# An antibody Fv against a DUF7660 domain

The site on this DUF7660 domain-containing protein from Chitinibacteraceae posed a problem of mixed chemistry. Acidic and basic side chains flanked exposed tyrosines, so an antibody had to cover aromatic surface while meeting charges of both signs.

Target sequence: MTTEAQTGSAPVGTLYELLQNVTDATSFLIFAHALQQDHAQRGEHWSAQNIADYLAAALDWADSTHLGKTQGLNDAPPWKRFAMFLYYGRSYP

Starting Fv: VH: EVQLVESGGGLVQPGGSLRLSCAASGFTVDDYGMSWVRQAPGKGLEWVSLIVRGRTNTYYADSVKGRFTISRDNSKNTLYLQMNSLRAEDTAVYYCARFPRPDGDDDREVWGQGTLVTVSS VL: DIQMTQSPSSLSASVGDRVTITCQASQDVGILLNWYQQKPGKAPKLLIYDATSLDTGVPSRFSGSGSGTDFTFTISSLQPEDIATYYCQQYDSAYRTFGQGTKVEIK

Folding the sequences together gives this model.
């Protein structure tokens, strides 16, 4: 498949698997590119259809979980917590 | 005392129309994402439609797309489901539900008790 | 659409037994998966959100695990009041599809 050829030799996985691997700026950007690709392929299925909704959803997650503390991210690298913020922005109801 | 109360169900012939209402109390419908979920007799839950909070973005299951319209009237604090071109397979109990939000004291998912729609000749 | 497949479709177990229900998504939904309980004649009740988080007031015998496409719901010690049908639902997509349900009965 062409998508496998585009990912090179290092990161292989679904959007959530790439999110779980975020530890630094490099792995964050790999995730961020995957997030962009998810929107390109499946954006009509995102409940957030504009940036205001996207930010509102991300902030709702951040407020309710204390930026992921309640999900066990208190000791995680900041890059992972930022990536989780972006991930939850997709799901605005 | 957050509540959702559905109404408007009943017996209707195939090809007919019906509008379901979901009256909300204890919160403002525009502030929450809301959905309709149905359950045919003896069957499982089927998601029907979603309206996002504060916006007019709406989503529909393929089985109802083009026939059903979800909407809300903020002046009456009520969610609606307009059902057109009804079919026998639309026979179900219809529930409305409100999704939680973390920014207030009211962070729970809330469901109504349901209203029965029977589509039969 | 994202298809959600539950297994088994029904089960019968004794009080005190460990009960396990699985849910498989047709594509990656991360942890954006909920579990619902529905007793006969009642509206569904949320038990677990985001794959593993117990909703307020839900007994600790209920738990959830998994991520991506494979999810598990567990009742550690089945009680008589746990007779119900259980559903998974994904919300990764705005098209918030449910699994087919699993009916749990006491033997």
């Amino acid at each position: 498949m062409t998508t496998e050829a585009q990912t090179g030799s290092a990161p292989v996985g679904t959007l959530y698997e790439l999110l779980q691997n975020v530890t630094d700026a490099t792995s964050f950007l790999i995730f961020a590119h995957a997030l962009q690709q998810d929107h390109a392929q499946r954006g009509e299925h995102w409940s957030a259809q504009n940036i205001a909704d996207y930010l509102a959803a991300a902030l709702d997650w951040a407020d309710s979980t204390h930026l992921g503390k309640t999900q066990g991210l208190n000791d995680a690298p900041p890059w992972k917590r930022f990536a989780m913020f972006l991930y939850y922005g997709r799901s605005y109801p | 005392e957050v509540q959702l109360v559905e109404s408007g169900g009943g017996l209707v012939q195939p090809g007919g129309s019906l509008r379901l209402s979901c009256a909300a109390s204890g919160f403002t419908v525009d502030d929450y994402g809301m959905s309709w979920v149905r359950q045919a007799p003896g069957k499982g839950l089927e998601w029907v439609s979603l309206i996002v909070r504060g916006r007019t973005n709406t989503y529909y299951a393929d089985s109802v797309k083009g026939r059903f319209t979800i909407s809300r009237d903020n002046s009456k604090n009520t969610l609606y489901l307009q059902m057109n071109s009804l079919r026998a397979e639309d026979t179900a109990v219809y529930y409305c539900a409100r999704f939680p939000r973390p920014d207030g004291d009211d962070d729970r998912e809330v469901w109504g008790q349901g209203t029965l729609v029977t589509v039969s000749s | 659409d994202i298809q959600m497949t539950q297994s088994p479709s029904s089960l019968s177990a004794s009080v005190g037994d460990r009960v396990t229900i699985t849910c498989q998504a047709s594509q990656d939904v991360g942890i954006l998966l909920n579990w619902y309980q529905q007793k006969p004649g009642k509206a569904p009740k949320l038990l677990i959100y985001d794959a593993t988080s117990l909703d307020t007031g839900v007994p600790s015998r209920f738990s959830g695990s998994g991520s991506g496409t494979d999810f598990t719901f567990t009742i550690s010690s089945l009680q008589p009041e746990d007779i119900a049908t259980y559903y998974c639902q994904q919300y990764d997509s705005a098209y918030r599809t449910f699994g087919q349900g699993t009916k749990v009965e006491i033997k």

Numbering runs sequentially along each chain. All structures and binding outcomes were computational predictions, and none was measured. Each variant was built on and compared with the reference, the best design up to that point.

## CDR-L3 and its neighbors

The first variant combined light D50R+Y91R+D92G+Y95F. D50 had hydrogen-bonded to target Y88, Y91 and Y95 had touched target S91 and H45, and D92 had formed salt bridges with target R42 and R90. The calculation strongly disfavored it and found no reliable pose. Removing acids and adding arginines near a basic patch probably created repulsion.

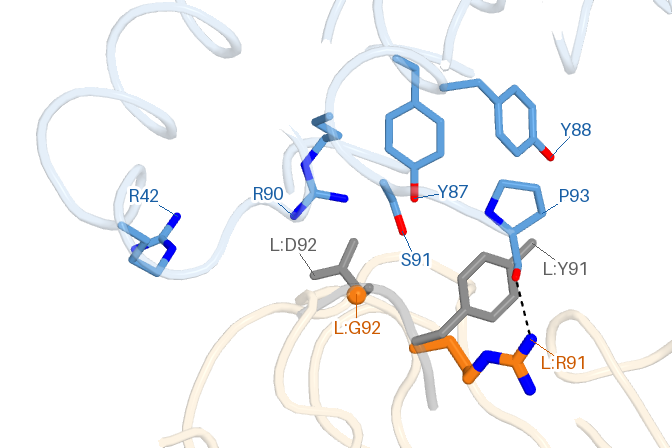
Light D92G+Y91R near target R42, R90 and S91, with old side chains gray, new ones orange and target residues blue. Only one of the repeated predictions is pictured each time, with dashes for its possible hydrogen bonds; some don't hold up in repeat predictions, and the text doesn't count them.

Next came heavy G33F+F99W with light D28E+L32Y. G33 had been free, while F99 met target P93, D28 met target T14 and Y16, and L32 met target Y87 and Y88. This variant scored below the reference. F33 and Y32 made new contacts, but W99 left the target and E28 approached the like-charged target D38, which may have offset them.

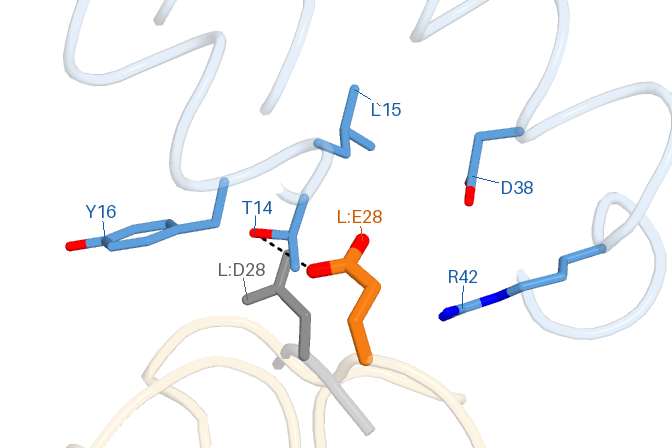
Light D28E with target T14, Y16, D38 and R42.

Heavy V29I+E109N, at positions without stable contacts, accompanied light D92A+Y95H, at the partners of the target's arginines and H45. The set was predicted to diminish binding sharply. A92 only grazed target R90 and S91, and H95 disengaged, so the lost salt bridges and ring contact were the likely costs.

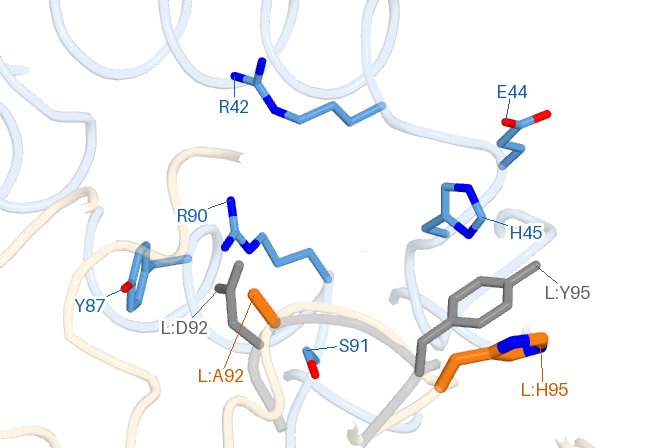
Light D92A+Y95H near target R42, H45 and R90.

## CDR-L1 and the tyrosine patch

Heavy T56S changed a noncontacting residue, and light D28E lengthened the acid that hydrogen-bonded to target T14 and the Y16 backbone. The pair was predicted to be beneficial and became the reference. E28 kept only a packing contact with T14, while heavy P102 reached target D63 and light D50 settled against target Y88. These small shifts did not clearly explain the gain.

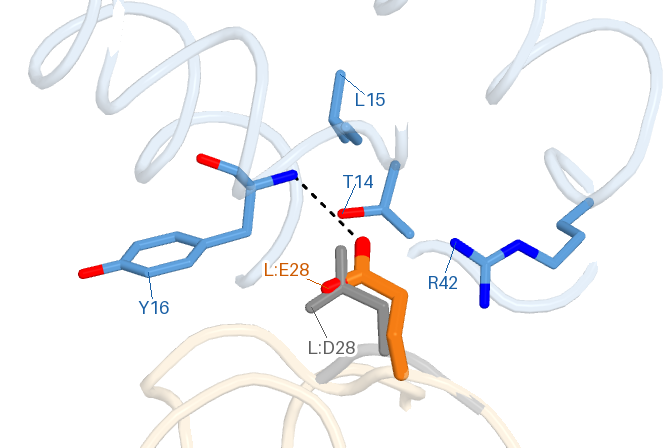
Light D28E beside target T14, L15 and Y16.

Heavy R55L with light L32R replaced a salt bridge partner of target D53 and the leucine against target Y87 and Y88. The result scored far below the reference. L55 touched D53 without pairing its charge, and R32, despite hydrogen bonds to target S91, sat near target R90, where repulsion was plausible.

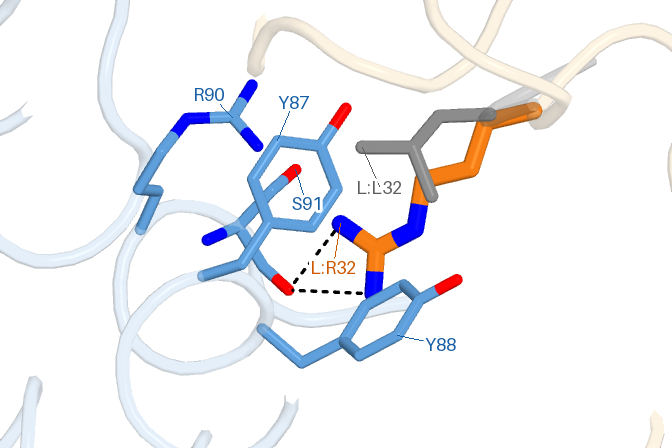
Light L32R among target Y87, Y88, R90 and S91.

In heavy D103G+G104D with light L32F+R96H, the heavy positions had no stable partners, L32 lay on the tyrosine pair, and R96 brushed target P93. The calculation favored this variant, and its mutations were carried forward. F32 covered both tyrosines and target S91, and heavy L50, V52 and R53 gained contacts with P93. Closer packing there may have helped, though no mutation was isolated.

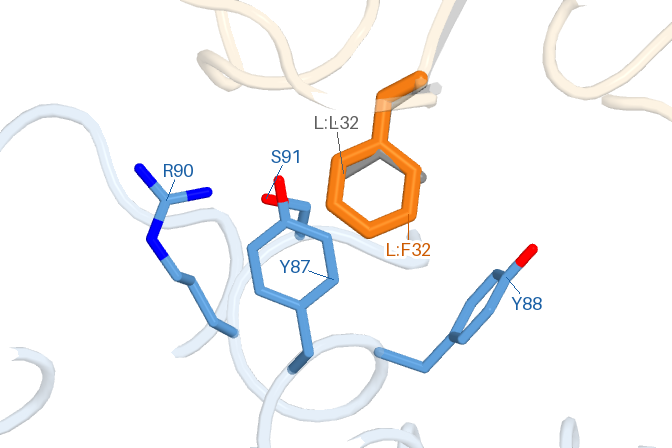
Light L32F against target Y87, Y88 and S91.

## CDR-H2 and the acidic helix

Heavy V29I+V52R with light I31P altered a noncontacting valine, the valine on target P93, and the isoleucine on target Y16 and Y88. They were predicted to be very harmful. R52 formed a salt bridge with target D60, but the pose shifted, heavy L50 lost P93, and P31 retained only Y16. The new ion pair apparently could not repay the disturbed packing.

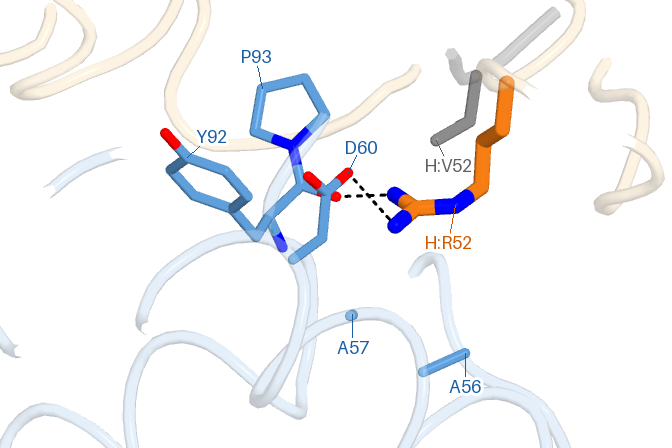
Heavy V52R near target A57, D60 and P93, with the old binder laid onto the new pose.

Heavy R55H+P102N changed the residues touching target D53 and Y92, respectively. Predicted binding fell steeply. H55 made no salt bridge, and although N102 added target W61, light D50 lost a hydrogen bond to target Q71. Losing a positive charge or the proline's rigidity could have contributed.

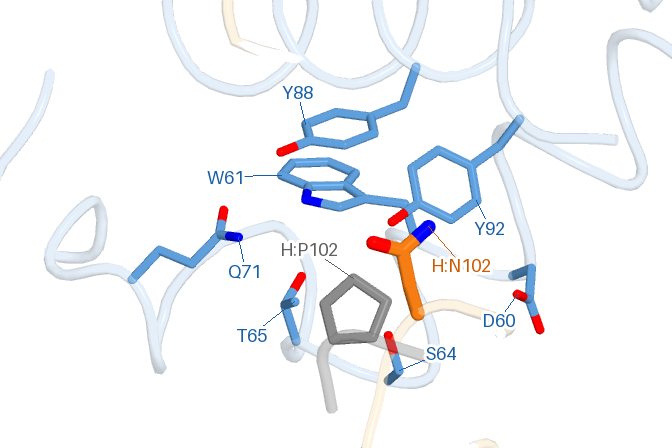
Heavy P102N near target W61, Q71 and Y92.

Heavy R53A+F99W replaced an arginine that paired with target D60 and hydrogen-bonded to the target P93 backbone, and a phenylalanine against target Y92 and P93. The variant was strongly disfavored by the calculation. A53 kept only a main-chain hydrogen bond, and W99 again lost contact, suggesting that the larger ring fitted poorly.

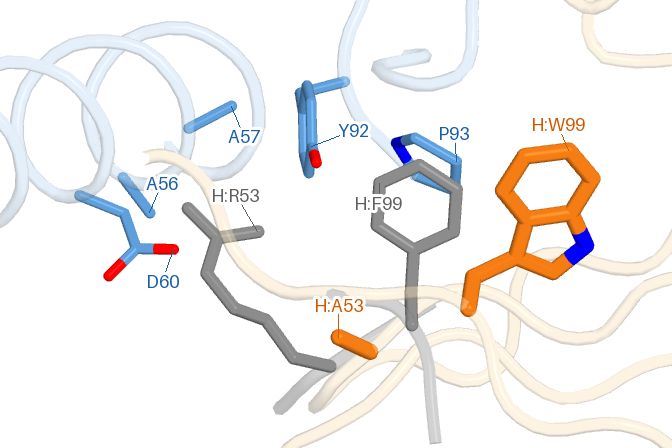
Heavy R53A+F99W near target D60, Y92 and P93.

Heavy G103S came with light E28L+F32R. G103 had skimmed target S64 and T65, E28 by then hydrogen-bonded to target T14 and Y16, and F32 covered the tyrosine pair. This combination was predicted to be highly deleterious. Leucine could not make those hydrogen bonds, and R32 left the tyrosines and again approached target R90, probably a poor setting for a cation.

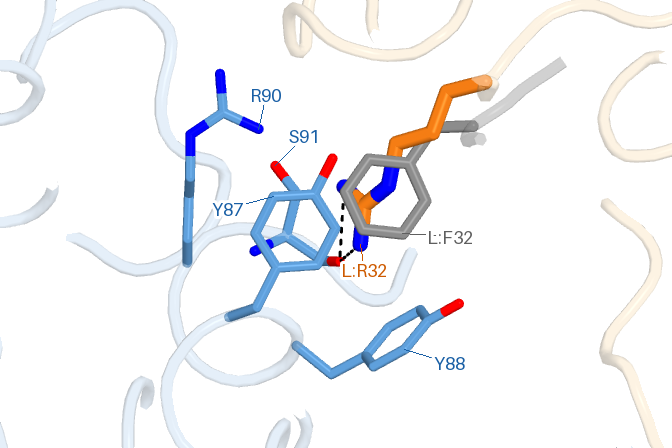
Light F32R with target Y87, Y88, R90 and S91.

Heavy R53Y+G103Q with light E28W+G30Y replaced the partners of target D60 and T14, plus glycines that grazed target S64 and T65 (heavy) and Y16 and Y87 (light). The variant scored far lower, with no trustworthy pose. Crowding and the lost salt bridge were both possible causes.

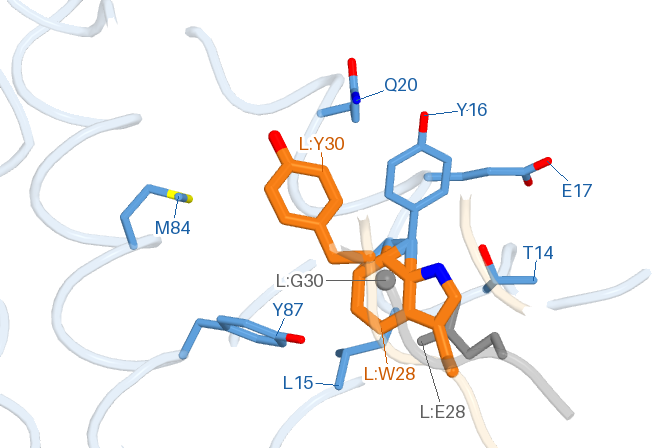
Light E28W+G30Y near target T14, Y16 and Y87.

Heavy R55L+P100K with light V29N changed the partner of target D53 and residues lightly touching target Y92 and Y87. The calculation disfavored them heavily. L55 made no ion pair, K100 gained nothing, and N29 lost contact. Heavy F99 also left Y92 and light E28 lost its hydrogen bonds, suggesting disturbed loops.

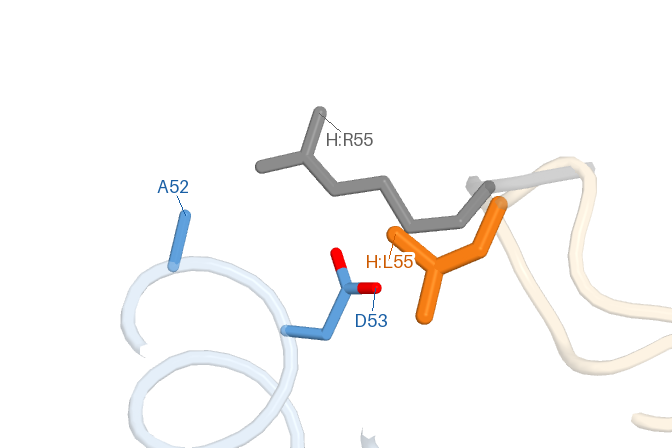
Heavy R55L beside target A52 and D53.

Heavy R53E with light E28Q reversed the charge facing target D60 and neutralized the acid at target T14 and Y16. A large loss of binding was predicted. E53 put carboxylate near carboxylate, a likely penalty, and Q28 touched T14 without hydrogen bonding.

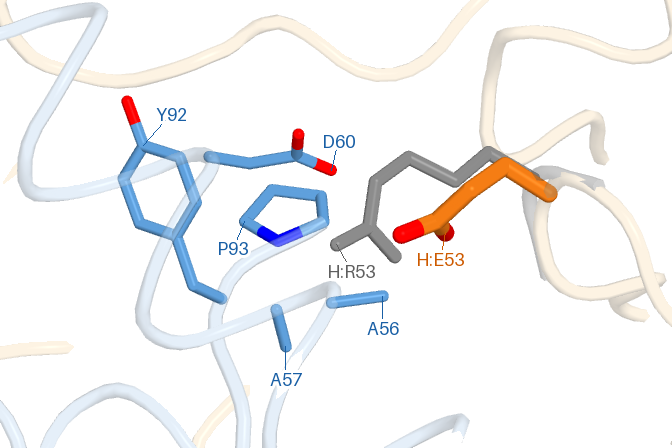
Heavy R53E near target A57, D60 and P93.

## Around the target's terminal proline

Heavy R55K with light F32L+H96W changed the salt bridge to target D53, the ring on the tyrosine pair, and the histidine skimming target P93. This variant was predicted to boost binding and became the reference. W96 lay against P93, heavy R53 gained a hydrogen bond to the target Y92 backbone, and the restored L32 still covered both tyrosines. Aromatic packing on proline plausibly helped. K55 made no stable contact, so its salt bridge was dispensable here.

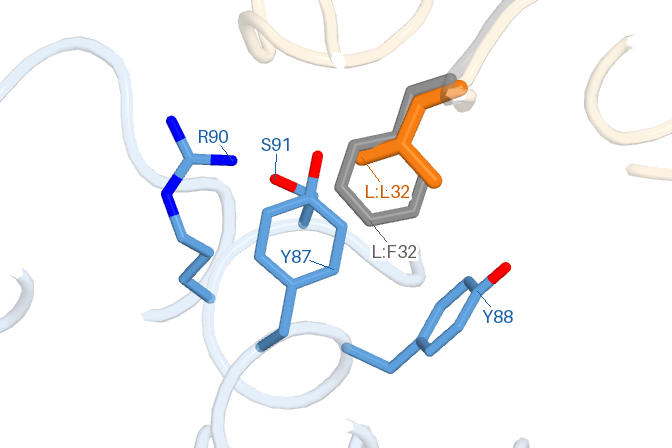
Light F32L against target Y87, Y88 and S91.

Heavy Y59Q+F99L removed two rings. Y59 had touched target S47 and hydrogen-bonded to target Q49 and the W46 backbone, while F99 lay on target Y92 and P93. The pair scored well below the reference, by a wide margin. Neither replacement held a contact, probably lacking the reach or flat surface required.

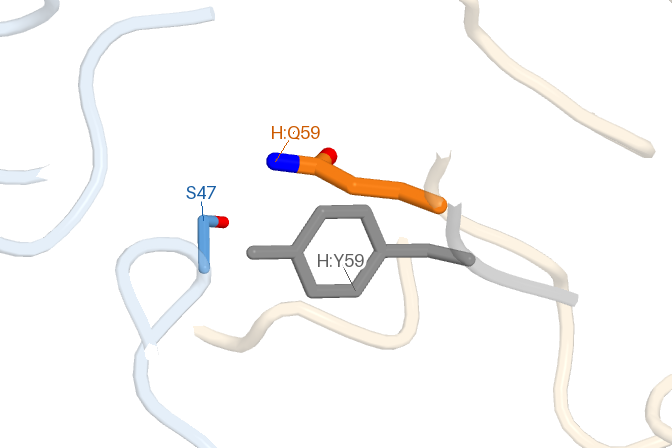
Heavy Y59Q near target S47, with the old binder laid onto the new pose.

Heavy Y59N+P102K with light S93G+Y95H changed that same tyrosine, a proline grazing target S64 and Y92, and two residues against target H45. They were predicted to be severely deleterious. N59 only brushed target S47 and H95 disengaged. New contacts from K102 to target T70 and Q71, and from G93 to target S47 and S91, apparently did not compensate.

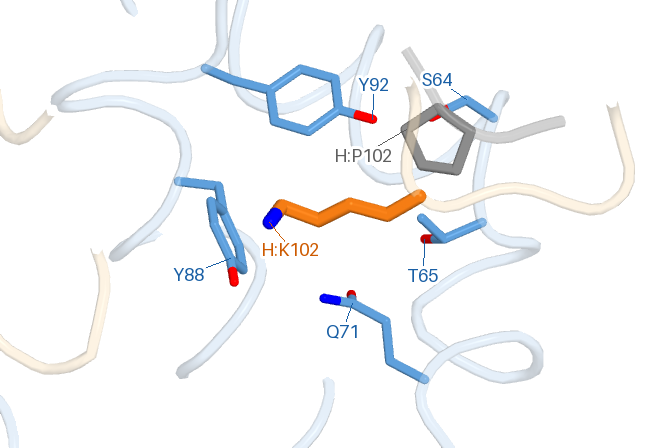
Heavy P102K near target S64, Q71 and Y92.

Heavy G33M+L50Y+N57S altered a glycine skimming target P93, a leucine resting on it, and an asparagine against target Q49. The calculation strongly disfavored the set. M33 reached P93 and Y50 hydrogen-bonded to target S47, but heavy R53 lost contacts with target A57, D60 and Y92. The added bulk may have displaced it.

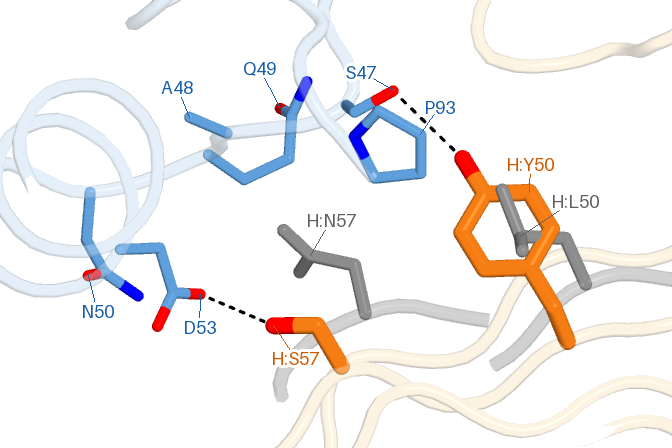
Heavy N57S+L50Y near target S47, Q49, D53 and P93.

Heavy R53W+F99Y with light E28R+D92V replaced the partners of target D60, Y92 and P93, T14 and Y16, and R42 and R90, respectively. This was predicted to be very harmful, and no dependable pose emerged. Removing salt bridges on both chains at once was a likely cause.

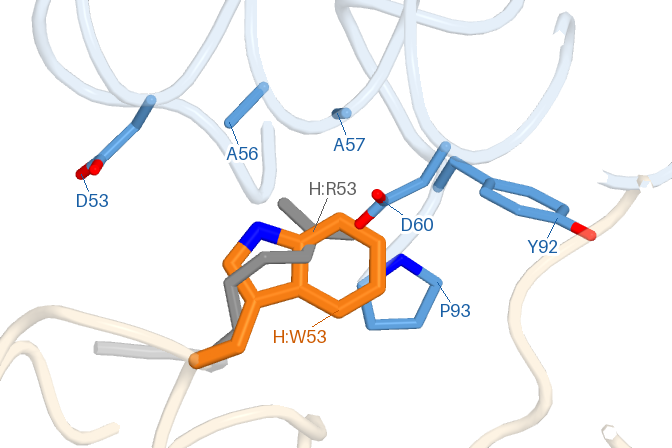
Heavy R53W near target D60, Y92 and P93, with the variant laid onto the earlier design's pose.

## What the site asks of a binder

The best design carried heavy R55K+T56S+D103G+G104D and light D28E+R96W. It scored far above the start, with a confidently predicted interface.

Final Fv: VH: EVQLVESGGGLVQPGGSLRLSCAASGFTVDDYGMSWVRQAPGKGLEWVSLIVRGKSNTYYADSVKGRFTISRDNSKNTLYLQMNSLRAEDTAVYYCARFPRPGDDDDREVWGQGTLVTVSS VL: DIQMTQSPSSLSASVGDRVTITCQASQEVGILLNWYQQKPGKAPKLLIYDATSLDTGVPSRFSGSGSGTDFTFTISSLQPEDIATYYCQQYDSAYWTFGQGTKVEIK

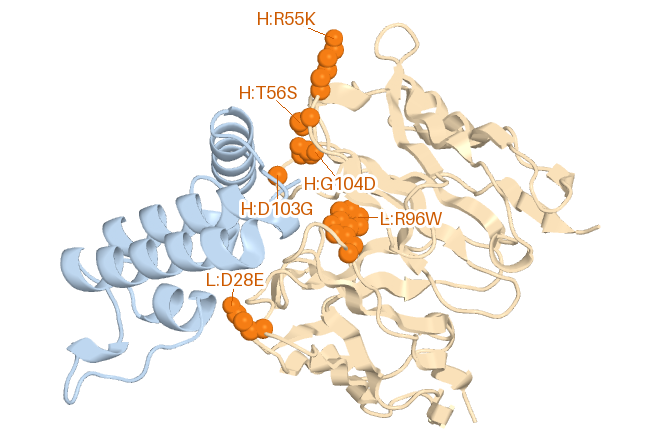
The final complex, with the target pale blue, the binder pale orange and side chains differing from the start as orange spheres.

Mutations always came in groups, so single-position preferences remained inferences. The predictions favored complementary charges: arginine at heavy 53 for target D60, joined by heavy R101, and aspartate at light 92 for target R42 and R90. They favored enclosing target P93 with heavy L50 and F99 and light Y91 and W96, and keeping tyrosines at heavy 59 and light 95 along the target's H45 to Q49 stretch. Leucine or phenylalanine at light 32 suited target Y87 and Y88, and an acid at light 28 suited target T14 and Y16. Heavy 55 was positively charged in every favored variant, even without a direct contact.

The calculations disfavored variants that put arginine near target R90 or an acid beside target D60, replaced heavy R53, F99 or Y59 or light D92 or Y95, or enlarged heavy 33, 50 or 52 around the proline.